# Side-chain substitutions in a minibinder against a DUF4279 protein

The target was a DUF4279 domain-containing protein from Pseudomonadota.

Target sequence: MAVFERSQATIRVFGDSLNPEEVTAILGCEPTTSQRMGEEIIGQKTGTVRVARTGLWRLRATQRDPEDLPGQIDELLGRLTDDMRAWSTVRETCQIDLFVGLFMSSGNNGLSISPEHLLALGERGIELGLDIYDHSED

Starting binder: MSLEEILDKYLPRRHAGEVLEILIEYVEKEKLSEEEVKEIVDFLEDFGDDPDYKDKVKYIIKNLRKYVKKKQ

Predicted starting complex, target first:
């Protein structure tokens, strides 16, 4: 069965009042990147200064080539707390997702997500978001 | 809502195809010229510096260019 060419997976926490240091302490891991609402972002192409409209805390898994979304879920959750109270605390003011990029290698690719992974994401209140990209061709 | 506000609001949270549809609706509603669409592409490239958005932005730019070519 053909597998996706590659996968990307990031746990993301969004909130207008998000304090990155608090999320780090609660979830038990330093983020890959973070921002507060109101932070300035300078566009490299246009030089335009943008103001962050929400807080963001991100933990990016190692990209997998070929795809290994199950391994990326294990990697991410293995770095983060198992304490459901911690996840519930973050959800009081923030939204949490697992943002997944899947890059097709052919006209038909598929994957399965185990019941264990579905439960792990669900009990933490993590929304699974999938961006699925058609395979490259010219 | 301005282009910057649209991208800040929707690019992080919506899937690439949804953002493209929102941008096409914006282009049509505002009756933007081809040159003004080039400005959209420049703003999108700014977001593409972020690794989380790189592939989204690439997809959106490619398809926005196709949209403009078909409209002509």
């Amino acid at each position: 069965m053909a597998v996706f060419e590659r996968s990307q997976a990031t746990i993301r926490v969004f909130g207008d009042s998000l304090n990155p240091e608090e999320v780090t302490a609660i979830l038990g891991c330093e983020p890959t990147t973070s921002q507060r609402m109101g932070e300035e972002i300078i566009g490299q192409k246009t030089g335009t200064v943008r103001v962050a409209r929400t807080g963001l805390w991100r933990l990016r898994a190692t990209q997998r080539d070929p795809e290994d979304l199950p391994g990326q879920i294990d990697e991410l959750l293995g770095r983060l707390t198992d304490d459901m109270r911690a996840w519930s605390t973050v959800r009081e003011t923030c939204q949490i997702d697992l943002f997944v990029g899947l890059f097709m290698s052919s006209g038909n690719n598929g994957l399965s997500i185990s019941p264990e992974h579905l439960l792990a994401l669900g009990e933490r209140g993590i929304e699974l978001g999938l961006d699925i990209y058609d395979h490259s061709e010219d | 809502m301005s282009l910057e506000e649209i991208l800040d609001k929707y690019l992080p949270r919506r899937h690439a195809g949804e953002v493209l549809e929102i941008l096409i609706e914006y282009v049509e509603k505002e009756k933007l010229s081809e040159e003004e669409v080039k400005e959209i592409v420049d703003f999108l490239e700014d977001f593409g510096d972020d690794p989380d958005y790189k592939d989204k932005v690439k997809y959106i730019i490619k398809n926005l260019r196709k949209y403009v070519k078909k409209k002509q």

All structures and binding effects described here were predicted by a computer model, and none was measured in an experiment.

## Candidate 1: D8W and H15N

In the starting binder, Asp8 on helix 1 formed salt bridges with the target's Arg50 and Arg53. His15, in the following loop, lay against target residues Gly129 to Asp131, hydrogen-bonding to Asp131 and the Leu130 backbone.

Predicted binding was about the same, so the starting design remained the baseline. Trp8 spread over the target's Ile41 and Arg50 to Arg53, while Asn15 only grazed Asp131. Broader packing may have offset the lost polar bonds.

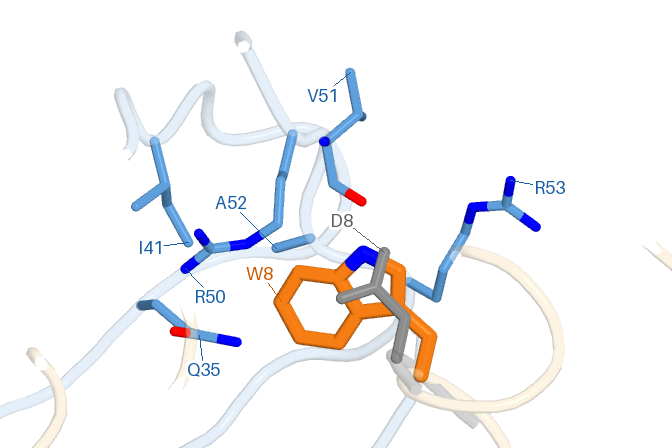
D8W, with the old side chain in gray, the new one in orange, and target residues including Ile41, Arg50 and Arg53 in blue. Only one of the repeated predictions is pictured each time, with dashes for its possible hydrogen bonds; the text goes by what most predictions agree on, which may be fewer bonds.

## Candidate 2: D8E and F43Q

Binder Asp8, paired with the target's Arg50 and Arg53, was lengthened to glutamate. Phe43 on helix 3, which rested against target Thr46, became glutamine.

This was a better predicted binder, and both substitutions entered the baseline. Glu8 kept the Arg50 salt bridge and still touched Arg53, which gained a bridge to binder Glu4. Gln43 hardly reached Thr46. The longer acid may have fitted the arginine pair better, although removing the phenylalanine could also explain the gain.

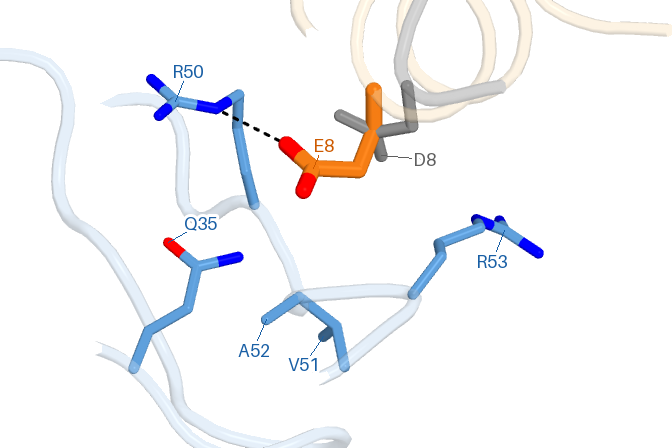
D8E beside target Arg50, Val51, Ala52 and Arg53.

## Candidate 3: D46Q and D52Y

Binder Asp46 on helix 3 hydrogen-bonded to the backbone of a target loop, Gln44 to Thr46, and to the Thr46 side chain. Asp52 on helix 4 formed salt bridges with target Arg58 and Arg60 and a hydrogen bond with Thr10.

The pair made a poorer predicted binder and was dropped. Gln46 touched only target Thr48. Tyr52 lay against target Thr10, Arg12 and Arg58 and hydrogen-bonded to Arg12. These contacts probably could not replace the two carboxylate networks.

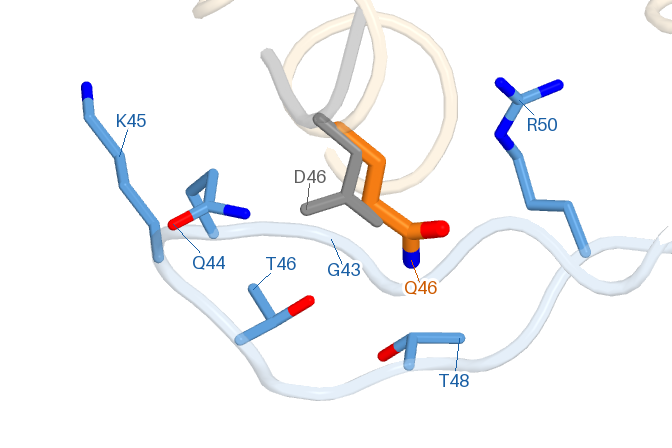
D46Q with target Gln44, Lys45, Thr46 and Thr48.

## Candidate 4: E8W and D46T

Tryptophan replaced binder Glu8, the partner of target Arg50, and threonine replaced Asp46, which held the target's Gln44 to Thr46 loop.

The candidate was a poorer predicted binder than the baseline. Trp8 touched only target Arg53, and the new threonine only target Thr48. Binder Asp49 picked up hydrogen bonds to the loop backbone, but these apparently did not compensate for what the two acids had supplied.

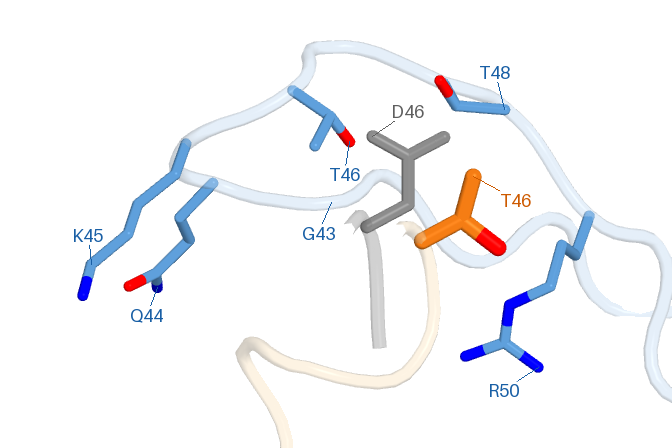
D46T near target Gly43 to Thr46 and Thr48.

## Candidate 5: E8D and D46E

Both substitutions changed length while preserving charge. Binder Glu8 had bridged to target Arg50, and Asp46 had bonded along the target's Gln44 to Thr46 backbone.

The result was a poorer predicted binder, which was set aside. Asp8 still paired with Arg50, but Glu46 lost the backbone bonds and held only target Thr46. This suggested that the loop needed a precisely placed carboxylate, though the reversal at position 8 may have contributed.

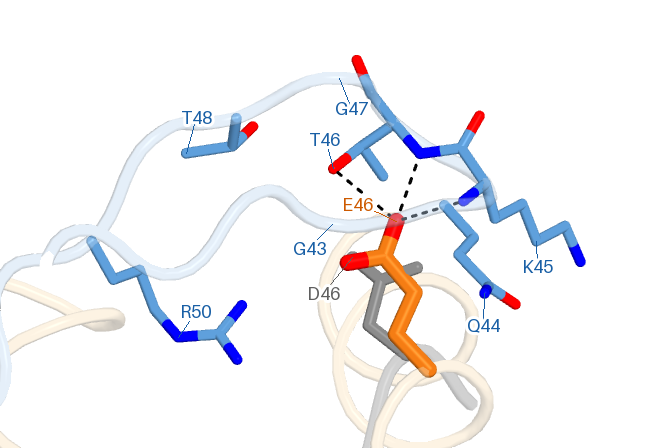
D46E facing the target stretch from Gly43 to Thr48.

## Candidate 6: E8V and D50F

Two binder acids became hydrophobic: Glu8, paired with target Arg50, and Asp50, which paired with target Arg58 from the loop before helix 4.

Neither a better nor a poorer predicted binder emerged, and the baseline stood. Val8 leaned on Arg50 and Arg53, Phe50 leaned on Arg58, and binder Asp46 gained a bridge to Arg50. Arginine offers packing surface as well as charge, which may explain the tolerance.

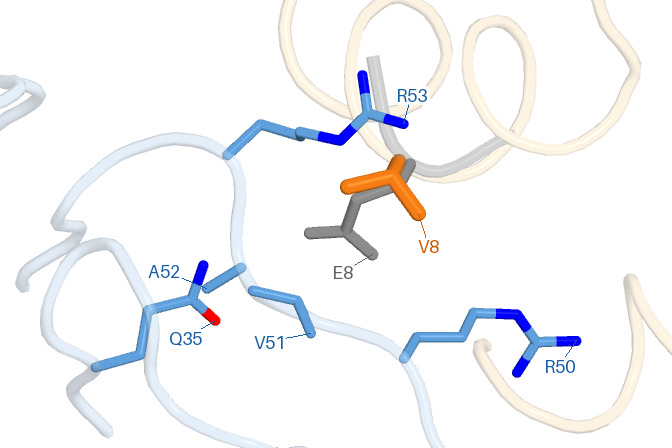
E8V next to target Arg50 and Arg53.

## Candidate 7: P51G and D52A

At the start of binder helix 4, Pro51 rested on target Arg60, while Asp52 bonded to Thr10, Arg58 and Arg60.

Trimming both gave a poorer predicted binder, so neither substitution was kept. Gly51 scarcely met Arg60, and Ala52 retained only packing against Arg58. The lost salt bridges were a likely cost, and flexible glycine may also have loosened the helix.

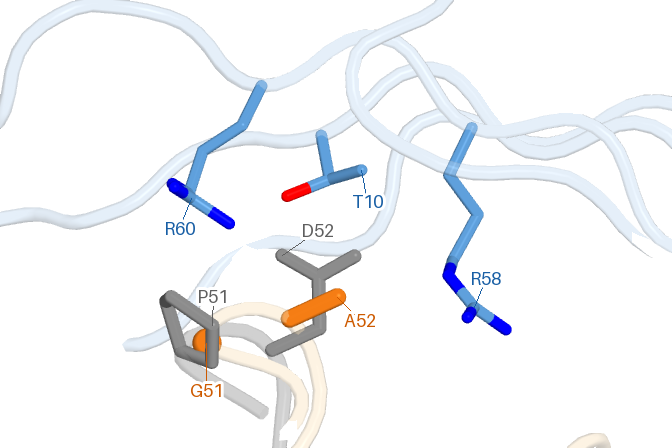
P51G and D52A with target Thr10, Arg58 and Arg60.

## Candidate 8: H15K and K56F

Binder His15 hydrogen-bonded to target Asp131 and the Leu130 backbone. Lys56 on helix 4 touched target Phe99 and sat near the like charge of Arg12.

The candidate was a comparable predicted binder and was not adopted. Lys15 touched target Gly129 and Asp131 without the hydrogen bonds, while Phe56 stayed against Phe99. Relief of charge repulsion may have balanced the missing bonds.

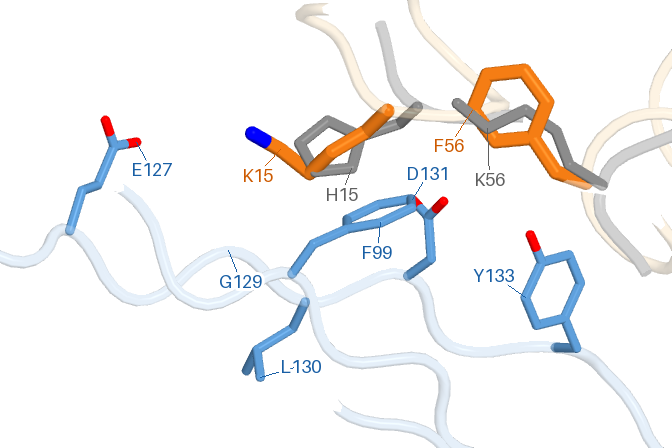
H15K and K56F among target Phe99, Gly129, Leu130 and Asp131.

## Candidate 9: D49Q and P51F

Asp49, at the end of binder helix 3, only brushed target Gln44, and Pro51 sat against target Arg60.

Predicted binding hardly moved, leaving the baseline in place. Gln49 hydrogen-bonded to the target backbone at Ile42 and Gln44, and Phe51 reached Thr32, Thr33 and Arg60. Losses elsewhere, including the bridge from binder Glu4 to target Arg53, may have cancelled these additions.

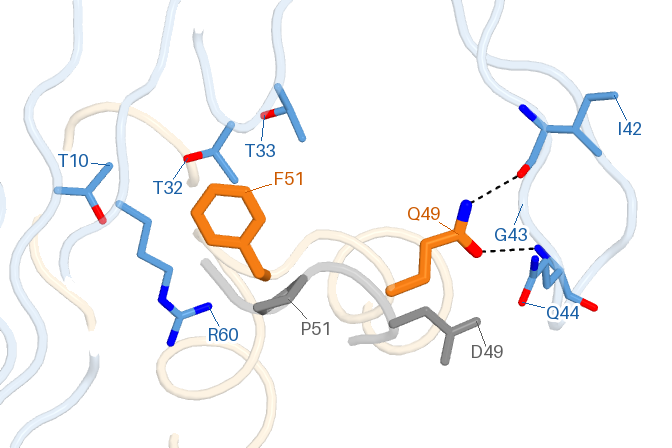
D49Q and P51F with target Thr32, Thr33, Ile42, Gln44 and Arg60.

## Candidate 10: D50R and K62L

Both original binder residues made salt bridges, Asp50 with target Arg58 and Lys62, on helix 4, with target Asp138.

This proved a poorer predicted binder and was discarded. The new arginine put a positive charge near Arg58, and Leu62 had no stable contact with the target. Repulsion, the lost Asp138 bridge or both could have been responsible.

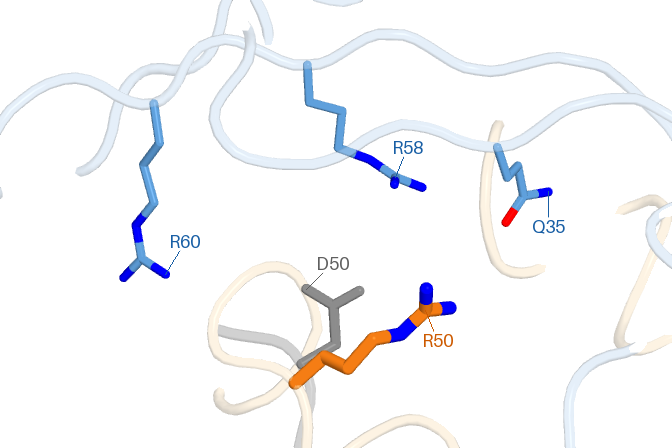
D50R near target Gln35, Arg58 and Arg60.

## Candidate 11: E8P and D50T

Proline and threonine replaced binder Glu8 and Asp50, the respective partners of target Arg50 and Arg58.

As a predicted binder it was roughly level with the baseline, which was retained. Pro8 touched target Arg53, while Thr50 made no lasting contact. Neither salt bridge seemed essential, perhaps because new hydrogen bonds compensated, including one from binder Tyr53 to Arg58.

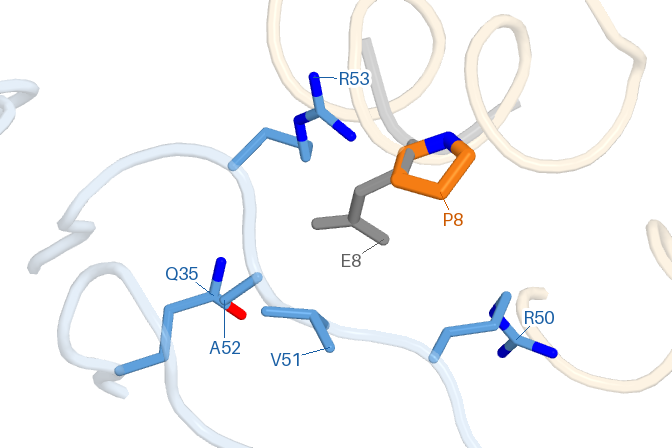
E8P alongside target Arg50 to Arg53.

## Candidate 12: D46Y and D55Y

Binder Asp46 gripped the target's Gln44 to Thr46 loop. Asp55 on helix 4 bridged to target Arg6, hydrogen-bonded to Gln8 and touched Phe103.

The two tyrosines made a far poorer predicted binder and were rejected. Tyr46 lay against target Gly43 and Arg50 with none of the loop hydrogen bonds. Tyr55 kept its neighbours, but lost the Gln8 bond and traded the Arg6 salt bridge for a hydrogen bond. Bulky, neutral rings probably could not reproduce the interactions of compact acids.

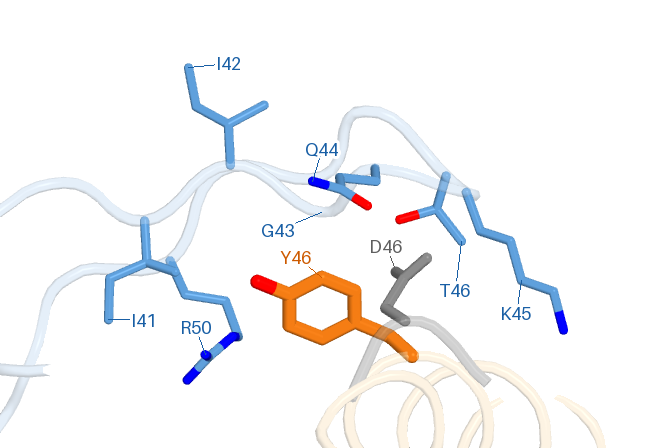
D46Y with target Gly43 to Thr46 and Arg50.

## Candidate 13: E4N and F47V

Glu4 on binder helix 1 bridged to target Arg53. Both it and Phe47, on helix 3, rested against target Arg50.

A better predicted binder resulted, and it became the baseline. Asn4 hydrogen-bonded to the backbone of target Val51, and Val47 still touched Arg50. Binder Leu7, Lys9 and Gln43 gained contacts with target Arg50, Arg53 and Thr48, respectively. The backbone bond, the smaller residue at 47 or both may have let the helices settle more snugly.

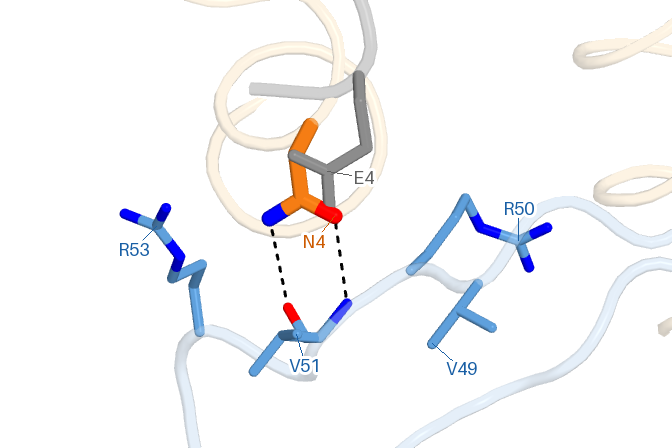
E4N beside target Val49, Arg50, Val51 and Arg53.

## Candidate 14: N4D and E5K

Binder Asn4 bonded to the target's Val51 backbone, and neighbouring Glu5 formed a salt bridge with target Arg53.

The substitutions yielded a poorer predicted binder and were not carried forward. Asp4 bridged to Arg53 instead of bonding to Val51, and Lys5 made little contact with Arg53. Unlike asparagine, a charged aspartate side chain cannot donate a hydrogen bond, which may have mattered, as may placing lysine near an arginine.

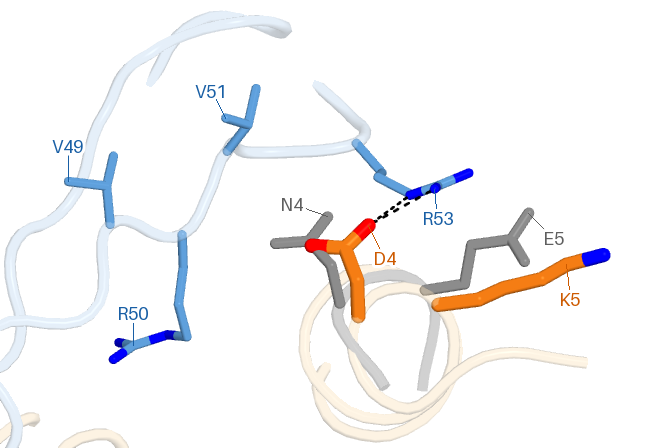
N4D and E5K near target Val51 and Arg53.

## Candidate 15: E8D and D52E

Binder Glu8, which bridged to target Arg50 and touched Val51 and Arg53, was shortened. Asp52, paired with target Arg58 and Arg60, was lengthened.

The baseline held, since this was a poorer predicted binder. Asp8 kept its bridge, but both it and binder Asn4 lost their hold on Val51. Glu52 hydrogen-bonded to target Thr10 and gave up both salt bridges. With charge unchanged, side-chain reach was the likely problem.

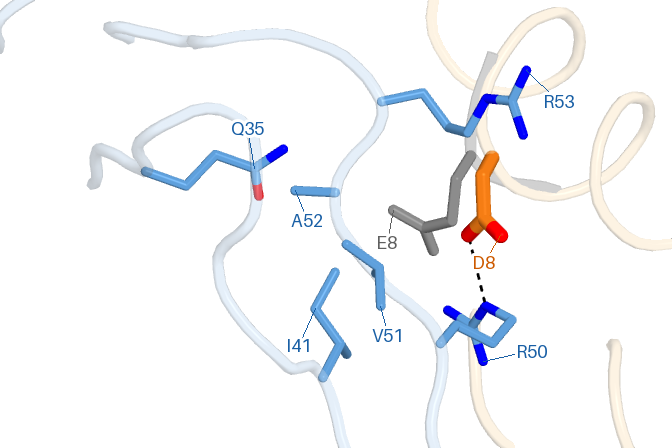
E8D with target Ile41 and Arg50 to Arg53.

## Candidate 16: N4D and H15P

Both binder residues hydrogen-bonded to the target backbone, Asn4 at Val51 and His15 at Leu130. His15 also bonded to target Asp131.

The combination was a poorer predicted binder and went no further. Asp4 again paired with target Arg53, while Pro15 only skimmed Asp131. Since other His15 replacements had been tolerated, the cost plausibly came from Asp4 or from proline constraining the binder loop.

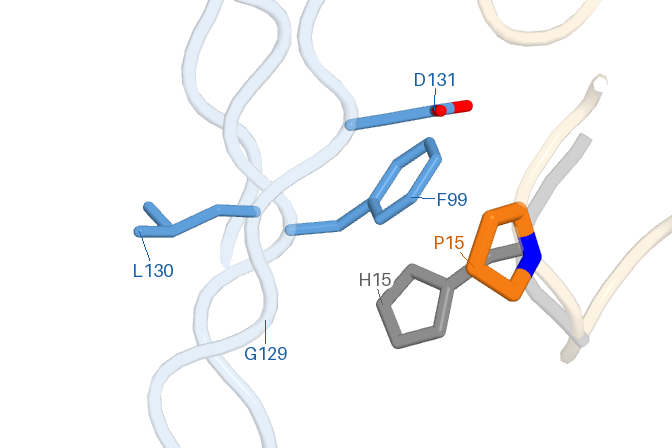
H15P opposite target Phe99 and Gly129 to Asp131.

## Candidate 17: K9R and E39D

Lys9 on binder helix 1 lay against target Arg53, whereas Glu39 on helix 3 had no consistent target contact.

Together the substitutions gave a better predicted binder, which took over as the baseline. Arg9 still touched Arg53, and Asp39 likewise found no steady partner. The contacts did not explain the gain.

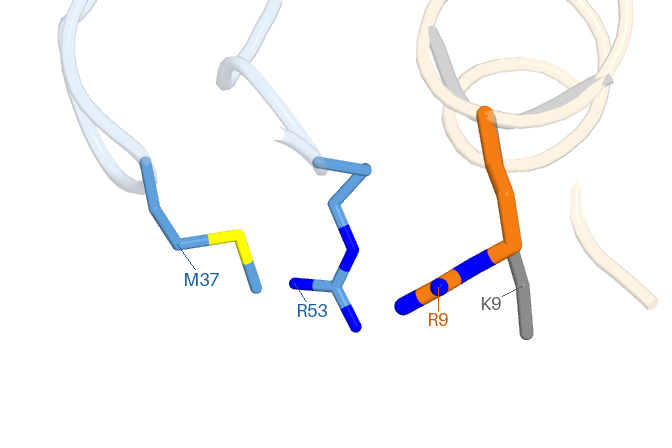
K9R with target Met37 and Arg53.

## Candidate 18: K38E and D42G

On binder helix 3, Lys38 had no regular target contact, while Asp42 formed a salt bridge with target Lys45.

This was a similar predicted binder, and the baseline was kept. Glu38 found no stable partner, and Gly42 only grazed target Thr46. The Asp42 bridge appeared dispensable, possibly because binder Glu45 also paired with Lys45.

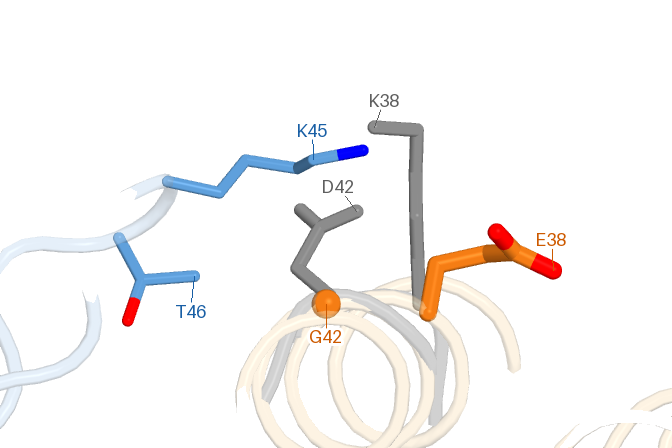
K38E and D42G with target Lys45 and Thr46.

## The final design

Candidate 17 was the best overall and a far better predicted binder than the start, with a confidently modelled interface. It carried E4N, D8E, K9R, E39D, F43Q and F47V.

Final binder: MSLNEILERYLPRRHAGEVLEILIEYVEKEKLSEEEVKDIVDQLEDVGDDPDYKDKVKYIIKNLRKYVKKKQ

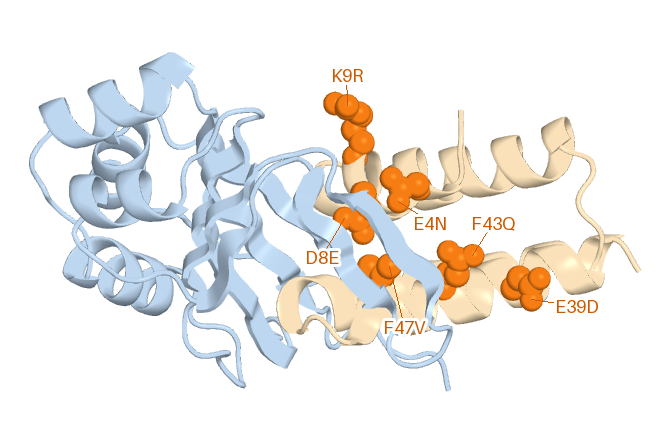
The final complex, with the target in pale blue, the binder in pale orange and side chains that differ from the start as orange spheres.

## What this target wanted from a binder

The predictions favored short acids at binder positions 46 and 52. Asp46 held the backbone of the target's Gln44 to Thr46 loop, and Asp52 paired with target Arg58 and Arg60. Every candidate that replaced either was a poorer predicted binder, even with glutamate. Binder Asp55, facing target Arg6 and Gln8, also looked worth keeping, though it was changed only alongside Asp46. Because substitutions always came in pairs, each preference for a single position remained an inference.

Around target Arg50 to Arg53, the predictions favored a binder with a neutral hydrogen-bonding asparagine at 4, glutamates at 5 and 8, arginine at 9 and a compact valine at 47. Gln43 and Asp39 accompanied gains without clear roles of their own. Binder positions 8, 15, 42, 49, 50, 51 and 56 each accepted quite different side chains in some pairing, but no candidate that added an aromatic ring improved predicted binding.

The predictions argued against resizing or neutralizing binder Asp46 and Asp52, putting aspartate at 4 or back at 8, and placing positive charge at 5 or 50, opposite target arginines. Proline at 15 and glycine at 51 were also suspect. On this positively charged surface, the favored designs combined well-placed acids with hydrogen bonds to the target's backbone.